# Reshaping a nanobody against a Salinimicrobium alpha/beta hydrolase

The target is an alpha/beta hydrolase from Salinimicrobium, possibly just one domain of it: MKKVFSVLLLLFLSNSLSAQEITGDWYGELIVQDRNMGIVFHISENKDGYTTTLDSPAQNAFDIPVESTSFKDNVLEVKAPKLGGFHFKGRLKQEELSGSLRQGGALVPLKLSRGKPEDVKEEAKKE

The starting binder is a 113-residue nanobody (VHH): DVQLVESGGGLVQPGGSLRLSCAASESVFSIGVLAWYRQGPGEQRELVAVIFTDGEINYADSVKGRFTISRDNAKNMVYLLMSNLRPEDTAVYYCNRIFLGPWGQGTQVTVSS

The predicted pose of the binder on its target:
């Protein structure tokens, strides 16, 4: 009775943790000719897998859909050929997505996290 | 859907000047960051000049001092004034938003004697 109960619990927790690891909002900055431009991924899960929309706030562009989103083995791929060949590939590690973005023949680094940039500073100053 | 239409290209001699225009189908207020790109024969498309929402402007090193990007928000226009043109500036020039498509047909600039 206890052992069967424990096995079922582990299965539920495993599935819940996997789904929560990549979904939600991810905040990053792209470097365009030495200037940072914010970018946001909004990742959702449905019966067919993952979907993503993009924000580019400096361009007043929000909820831009992408053509494909995949997450396997801790690697996220977001592809939007209609956005000039937009292709992000990054690895999830400890709530941070680290990877690169390809667009228009350029490959640039891109790191995304859960927190807006200013939120991290407050943790270091507990006085 | 934002549509950006390029014009003003042509044939020009080395040392000459051209002004390219980019007409937006929607308010420039809703467009944000705009850029000029170019693609030479057999080459990849490269970023040439960018104008940010706050008016900051950056140029590729290859065109700095020779090209000027500007924006007229009232007319929904972005311009690229090209001066002291060289044969290596020969390309199709495109106007677009950073990381946002689709690409227009562009406008051909040919610098030749």
């Amino acid at each position: 009775m206890k052992k069967v109960f424990s096995v079922l619990l582990l299965l539920f927790l495993s599935n819940s943790l996997s789904a929560q690891e990549i979904t939600g909002d991810w905040y990053g900055e792209l470097i365009v000719q030495d200037r940072n431009m914010g970018i946001v991924f909004h990742i959702s899960e449905n019966k067919d897998g993952y979907t993503t929309t993009l924000d580019s706030p400096a361009q007043n562009a929000f909820d831009i859909p992408v053509e494909s989103t995949s997450f396997k083995d801790n690697v996220l791929e977001v592809k939007a050929p209609k956005l000039g060949g937009f292709h992000f590939k990054g690895r999830l590690k400890q709530e941070e997505l680290s990877g690169s973005l390809r667009q228009g023949g350029a490959l640039v680094p891109l790191k995304l996290s859960r927190g807006k940039p200013e939120d991290v500073k407050e943790e270091a100053k507990k006085e | 859907d934002v549509q950006l239409v390029e014009s003003g290209g042509g044939l020009v001699q080395p040392g000459g000047s051209l002004r390219l225009s980019c007409a937006a189908s929607e308010s420039v207020f809703s467009i944000g960051v705009l850029a000029w790109y170019r693609q030479g024969p057999g080459e990849q498309r490269e970023l040439v000049a960018v104008i940010f929402t706050d008016g900051e402007i950056n140029y590729a090193d290859s065109v700095k001092g020779r090209f000027t990007i500007s924006r007229d928000n009232a007319k929904n226009m972005v311009y690229l004034l090209m001066s002291n043109l060289r044969p290596e500036d020969t390309a199709v020039y495109y106007c677009n938003r950073i990381f946002l498509g689709p690409w227009g047909q562009g406008t051909q600039v040919t610098v030749s004697s």

The target site combines strand residues, many of them hydrophobic (L30, V32, R35, M37, I39, L54, F86, Q103, A106), with loop residues (Q33, D34, S56, A58, Q59, A61, I64, K82, L83, G84, G104, G105). Every structure and binding effect here is a computer prediction, a plausible guess rather than a measurement.

Replacements are always in the nanobody, whose binding loops are CDR1, CDR2 and CDR3, and numbering runs sequentially along each chain rather than by an antibody scheme. Each round modifies the current lead, initially the starting binder, which the model cannot place on the target with confidence.

## Round 1: D54K + L100G

One replacement reverses a charge in CDR2, and the other strips a hydrophobic side chain from CDR3. Neither original residue has a known partner. Predicted affinity decreases, and the variant is dropped. Its placement is also uncertain, so contacts cannot explain the result.

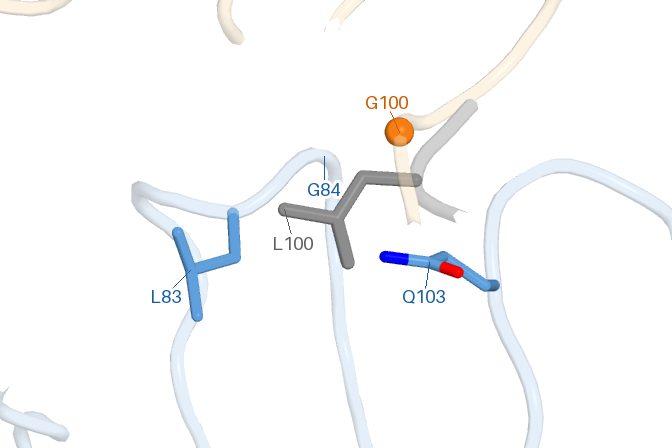
L100G near target L83, G84 and Q103, with the old binder laid onto the new pose, the old side chain gray, the new residue orange and target residues blue. In every panel, a dashed line is a polar contact in that particular model; the discussion ignores those that don't recur across predictions.

## Round 2: I31M + D54S + R97S

CDR1 trades a branched side chain for a flexible one, while CDR2 and CDR3 each give up a charge, all at positions without assignable contacts. The score is essentially unchanged, and the starting binder stays. With both designs poorly placed, this tie says little about whether these residues matter.

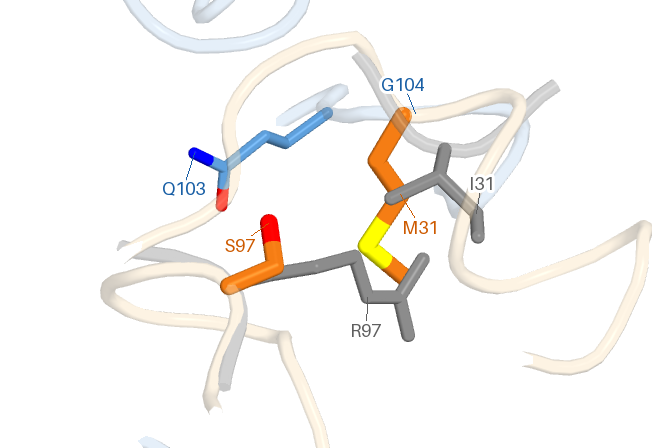
I31M and R97S near target Q103 and G104, with the old binder laid onto the new pose.

## Round 3: G32N + V33R

Two small CDR1 neighbors, neither with established contacts, become larger and polar. The pair is predicted to diminish binding and is discarded. No dependable pose emerges to show whether bulk, charge or lost flexibility is responsible.

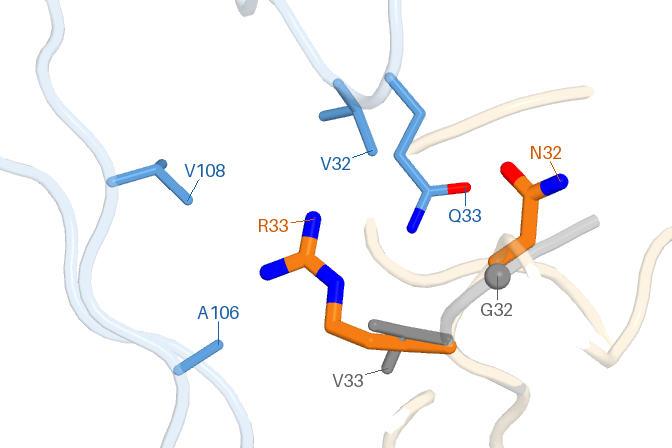
V33R and G32N near target V32, Q33, A106 and V108, with the old binder laid onto the new pose.

## Round 4: T53G + I98F

CDR2 loses a threonine side chain and CDR3 gains an aromatic ring, again where the original partners are unknown. The variant is inferior by the score and is set aside. Docking remains ambiguous, leaving the cause open.

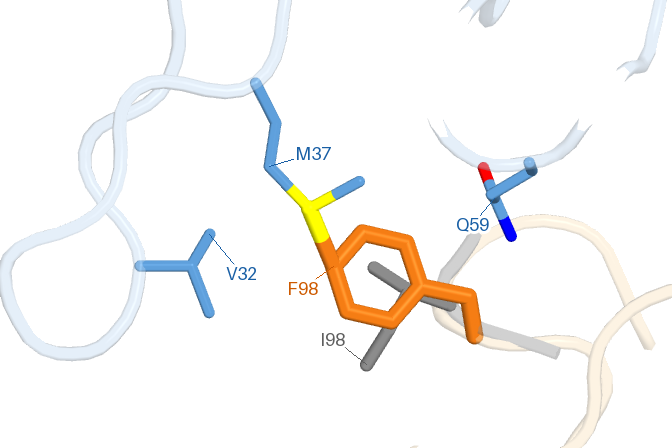
I98F with target V32, M37 and Q59.

## Round 5: T53Y + F99N

Here CDR2 receives a ring, while a CDR3 phenylalanine becomes small and polar. Neither old side chain has a defined partner. Predicted affinity falls, so the starting binder remains. Losing hydrophobic surface at binder position 99 could be costly, but there is no reliable pose to check this against.

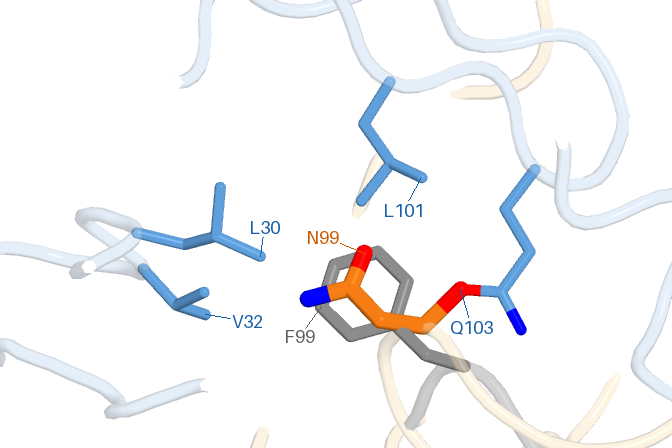
F99N with target L30, V32, L101 and Q103.

## Round 6: F52G + I98Y

A ring is removed from CDR2 and another added to CDR3, at positions whose contacts are unresolved. The modelled interface deteriorates, and neither replacement is kept. Placement is still doubtful, although both variants with an aromatic residue at binder position 98 have now fared worse.

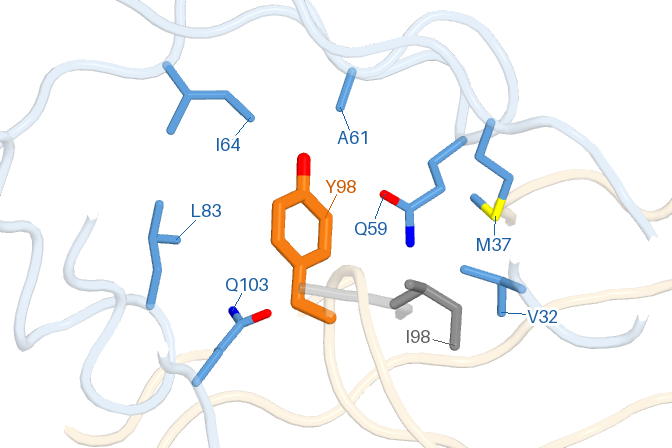
I98Y with target V32, M37, Q59, A61, I64, L83 and Q103.

## Round 7: G32R + F99V

A CDR1 glycine becomes a long, positive arginine, and the CDR3 phenylalanine shrinks while staying hydrophobic. Neither had identifiable contacts. The modelled interface improves, and this variant becomes the current lead.

The nanobody now settles into a definite pose. Binder V99 packs against target I39, L54 and F86, and its backbone hydrogen-bonds to target Q103. Binder R32 rests against target Q59 and N60. Valine plausibly fits the hydrophobic cluster where phenylalanine is too bulky and asparagine too polar, though the two replacements cannot be credited separately.

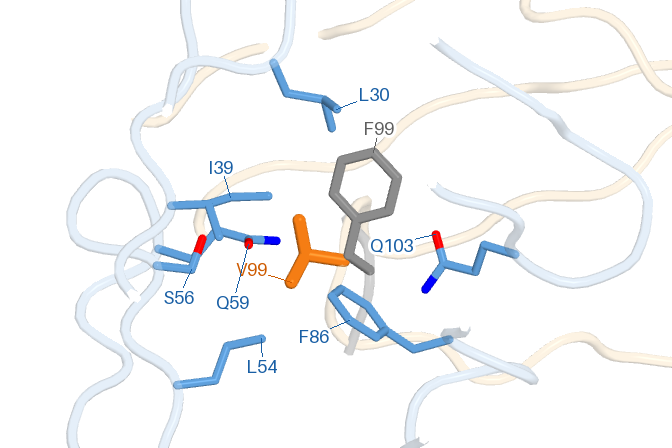
F99V with target L30, I39, L54, S56, Q59, F86 and Q103.

## Round 8: F52R + Y59S

In CDR2, binder F52 lies against target V32, R35 and M37, while binder Y59 only grazes target Q33. With these replacements, predicted affinity decreases sharply, and the current lead stands.

The defined pose disappears. Binder position 52 is the likelier culprit: a ring suited to valine, methionine and the hydrocarbon stem of arginine gives way to a positive charge beside target R35.

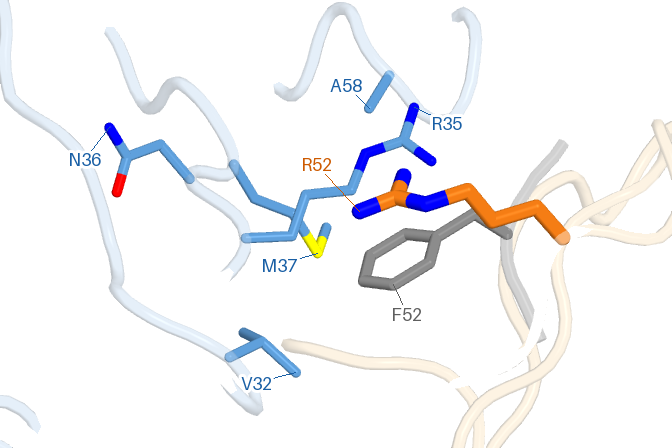
F52R near target V32, R35, N36, M37 and A58, with the variant laid onto the earlier design's pose.

## Round 9: T53A + I57A + Y59L

Three CDR2 side chains get smaller. Binder T53 hydrogen-bonds to the backbone of target A58, binder I57 has no consistent partner, and binder Y59 brushes target Q33. The trio is predicted to boost binding and is carried forward.

Binder A53 gives up the hydrogen bond and, along with binder R32, now packs against target E127. Binder A57 still has no regular contact, and binder L59 remains at the edge of target Q33. These changes explain little, particularly as target E127 ends the chain and may be mobile. The lost hydrogen bond appears dispensable.

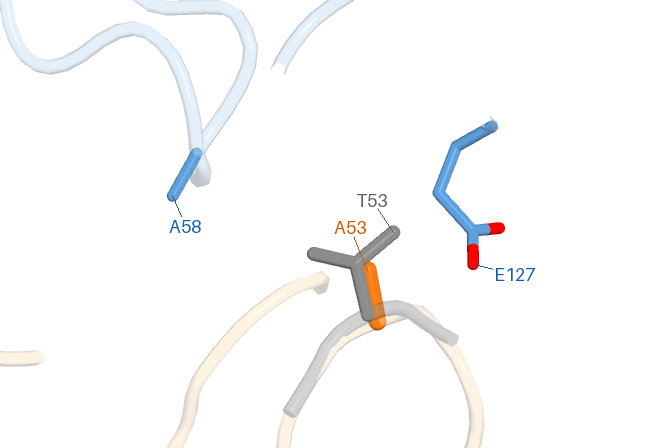
T53A with target A58 and E127.

## Round 10: F52N + R97F

Binder F52 currently covers target R35 and M37, and binder R97 in CDR3 makes a backbone hydrogen bond to target Q59. The variant is far inferior by the score and is rejected.

It no longer docks reliably. Asparagine brings no charge to clash with target R35, so the lost ring surface may be the problem. The new ring at binder position 97 could also disturb CDR3.

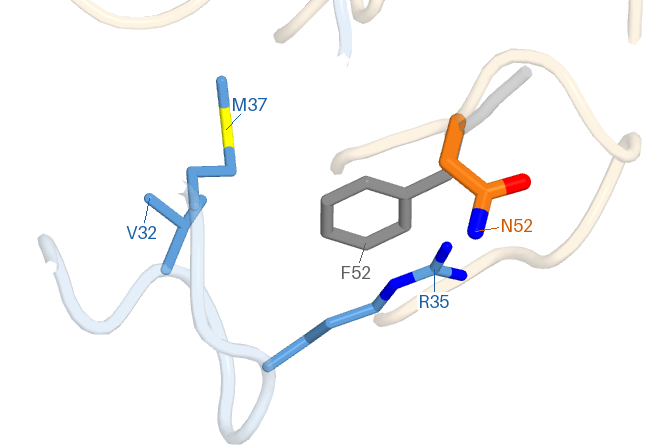
F52N near target V32, R35 and M37, with the variant laid onto the earlier design's pose.

## Round 11: V50A + F52V + N96H

In CDR2, binder V50 sits against target V32 and Q33, and binder F52 against target R35 and M37. Binder N96 in CDR3 makes only glancing contact with target Q103. The modelled interface deteriorates badly, leaving the current lead in place.

No clear pose survives. Both CDR2 positions stay hydrophobic but shrink, probably leaving gaps against the target strand. Glycine, arginine, asparagine and valine at binder position 52 have all appeared in poorer variants, though never alone.

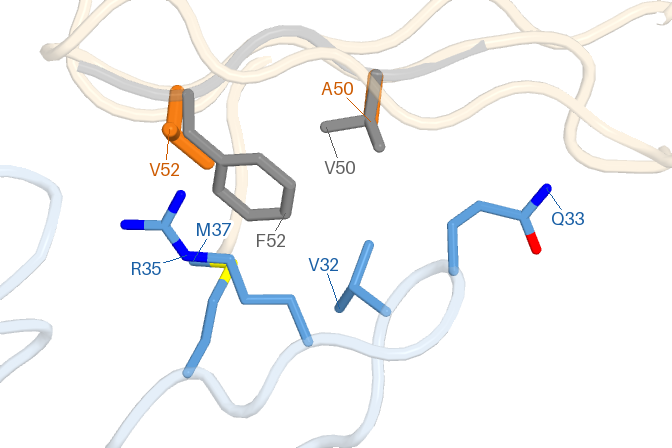
F52V and V50A near target V32, Q33, R35 and M37, with the variant laid onto the earlier design's pose.

## Round 12: L100I + G101A

These CDR3 replacements move one methyl group and add another. Binder L100 packs against target Q59 and A61, while binder G101 skims target L83 and G84. Predicted affinity decreases steeply, and both are discarded.

The model loses confidence in the placement. Isoleucine branches closer to the backbone than leucine, and alanine allows fewer backbone angles than glycine, so either could distort a closely fitted loop.

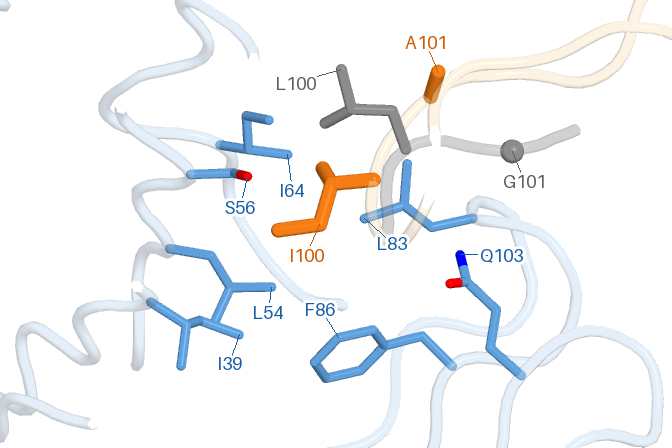
L100I and G101A with target I39, L54, S56, I64, L83, F86 and Q103.

## Round 13: V50T + L100T

Threonine replaces binder V50, which contacts target V32 and Q33, and binder L100, which contacts target Q59 and A61. This is predicted to diminish binding greatly, so the current lead is retained.

Again the pose becomes uncertain. Threonine resembles valine in shape but carries a hydroxyl, which is costly to bury without a partner. At binder position 100 it also lacks leucine's reach. Either effect could contribute.

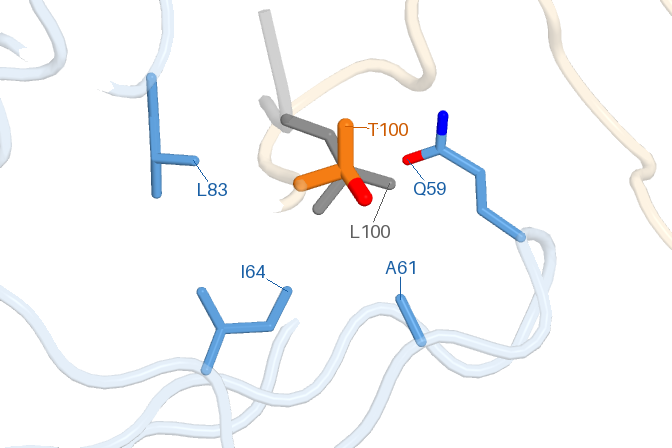
L100T with target Q59, A61, I64 and L83.

## Round 14: R32S + I98P

Binder R32 in CDR1 hydrogen-bonds to the backbone of target A58 and leans on target Q59, N60 and E127. Binder I98 in CDR3 packs against target V32 and M37, with a backbone hydrogen bond to target Q59. The variant is superior by the score and takes over as the current lead.

Binder S32 merely brushes target Q59. Binder P98 keeps the target M37 contact and the hydrogen bond but loses target V32, and binder V33 loses its packing on target A58. Contacts alone therefore do not explain the gain. Proline may hold CDR3 in a suitable shape, though its effect is not isolated. The arginine's contacts evidently are not essential, which points to valine as the lasting contribution of round 7.

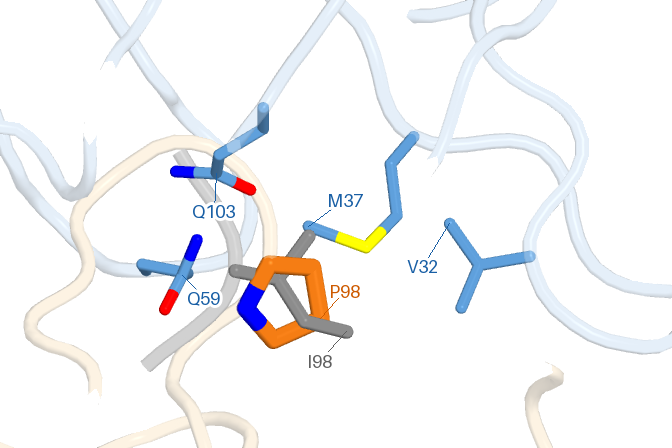
I98P with target V32, M37, Q59 and Q103.

## Round 15: D54G + P98A + L100V

Binder D54 in CDR2 forms a salt bridge with target R35. In CDR3, binder P98 engages target M37 and Q59, and binder L100 lies on target Q59 and A61. A large decrease in predicted affinity follows, and the variant is abandoned.

It has no trustworthy pose. A charge pair, a backbone restraint and some packing surface go together, so blame cannot be assigned. Still, every variant replacing binder L100 has fared worse, suggesting that leucine's particular shape matters.

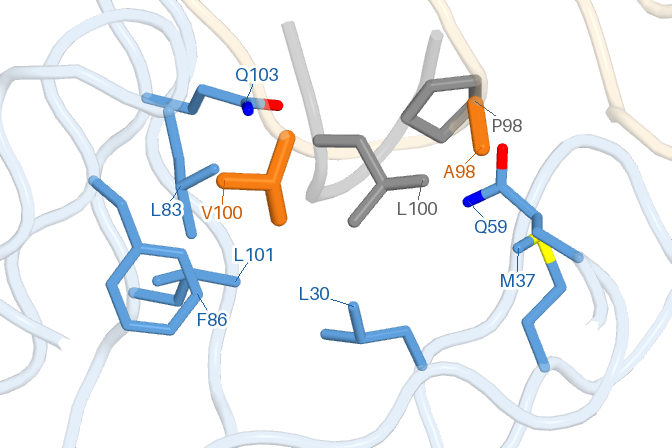
L100V and P98A near target L30, M37, Q59, L83, F86, L101 and Q103, with the variant laid onto the earlier design's pose.

## Round 16: S30R + G55D

Charges are added at binder S30 in CDR1 and binder G55 in CDR2, neither of which consistently touches the target. Predicted affinity holds about level, and the current lead is kept.

Neither new side chain finds a steady partner, probably because both face solvent. Binder L59 gains a backbone hydrogen bond to target Q33, with no evident net benefit.

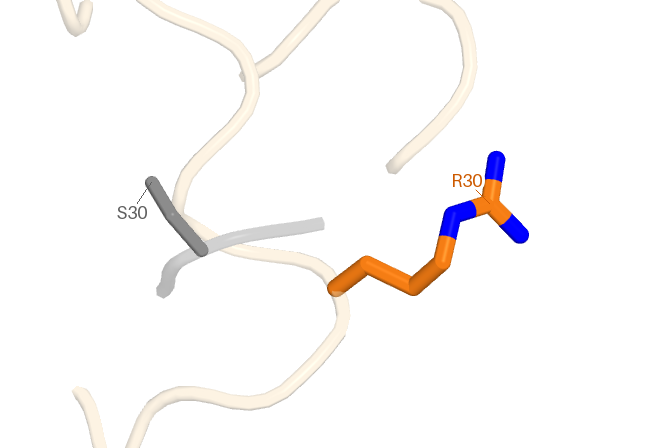
S30R, with the old binder laid onto the new pose and no target residue close enough to draw.

## Round 17: N58R + R97Y

Binder N58 in CDR2 packs against target Q33 and hydrogen-bonds to its backbone, while binder R97 now only lightly contacts target Q59 and Q103. The modelled interface deteriorates severely, and neither replacement is adopted.

The nanobody loses its defined placement. Arginine is probably too long to reproduce asparagine's close hydrogen bond, and it brings positive charge toward target R35. Tyrosine may also contribute, since both aromatic replacements of binder R97 accompany large losses.

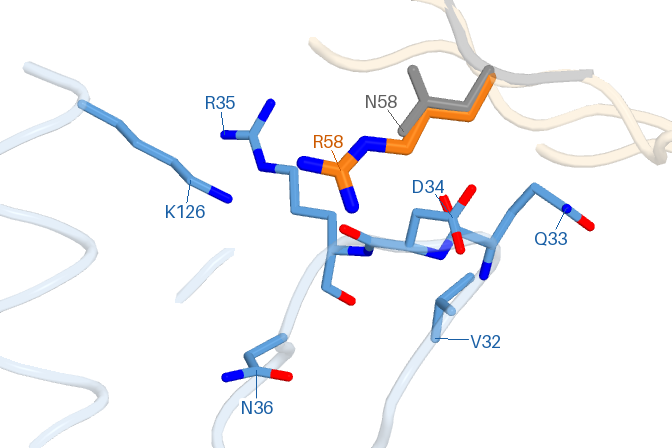
N58R near target V32, Q33, D34, R35, N36 and K126, with the variant laid onto the earlier design's pose.

## What this target asks of a binder

The best design comes from round 14 and carries G32S + T53A + I57A + Y59L + I98P + F99V. It is far superior to the start by the score, although its predicted interface is only moderately confident.

Its sequence is: DVQLVESGGGLVQPGGSLRLSCAASESVFSISVLAWYRQGPGEQRELVAVIFADGEANLADSVKGRFTISRDNAKNMVYLLMSNLRPEDTAVYYCNRPVLGPWGQGTQVTVSS

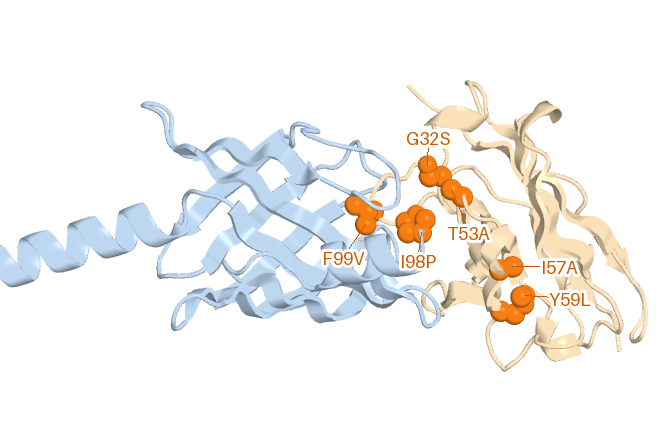
The whole final complex, with the target pale blue, the binder pale orange and side chains that differ from the start as orange spheres.

In CDR3, the predictions favor a compact hydrophobic run. Binder P98 meets target M37, binder V99 fits against target I39, L54 and F86, and binder L100 covers target Q59 and A61. Backbone hydrogen bonds to target Q59 and Q103 help position this segment.

The other main patch is target V32 to M37. Here the predictions favor hydrophobic binder L47 (framework) and V50 against target V32 and Q33, an aromatic binder F52 over target R35 and M37, and a short, polar binder N58 at the backbone of target Q33. Acidic binder D54 and E56 both form salt bridges with target R35. Binder V33 adds packing on target M37 and Q59, while framework W103 packs on target G84, Q103 and G104 and hydrogen-bonds to the backbone of target G84.

Because replacements always came in groups, individual preferences remain inferences. The predictions argue against positive charge near target R35, smaller or polar residues at binder positions 50 and 52, aromatic rings at binder positions 97 to 99, and even conservative changes around binder L100 and G101. They leave more freedom at binder positions 30, 55 and 57, which have no steady contact with the target.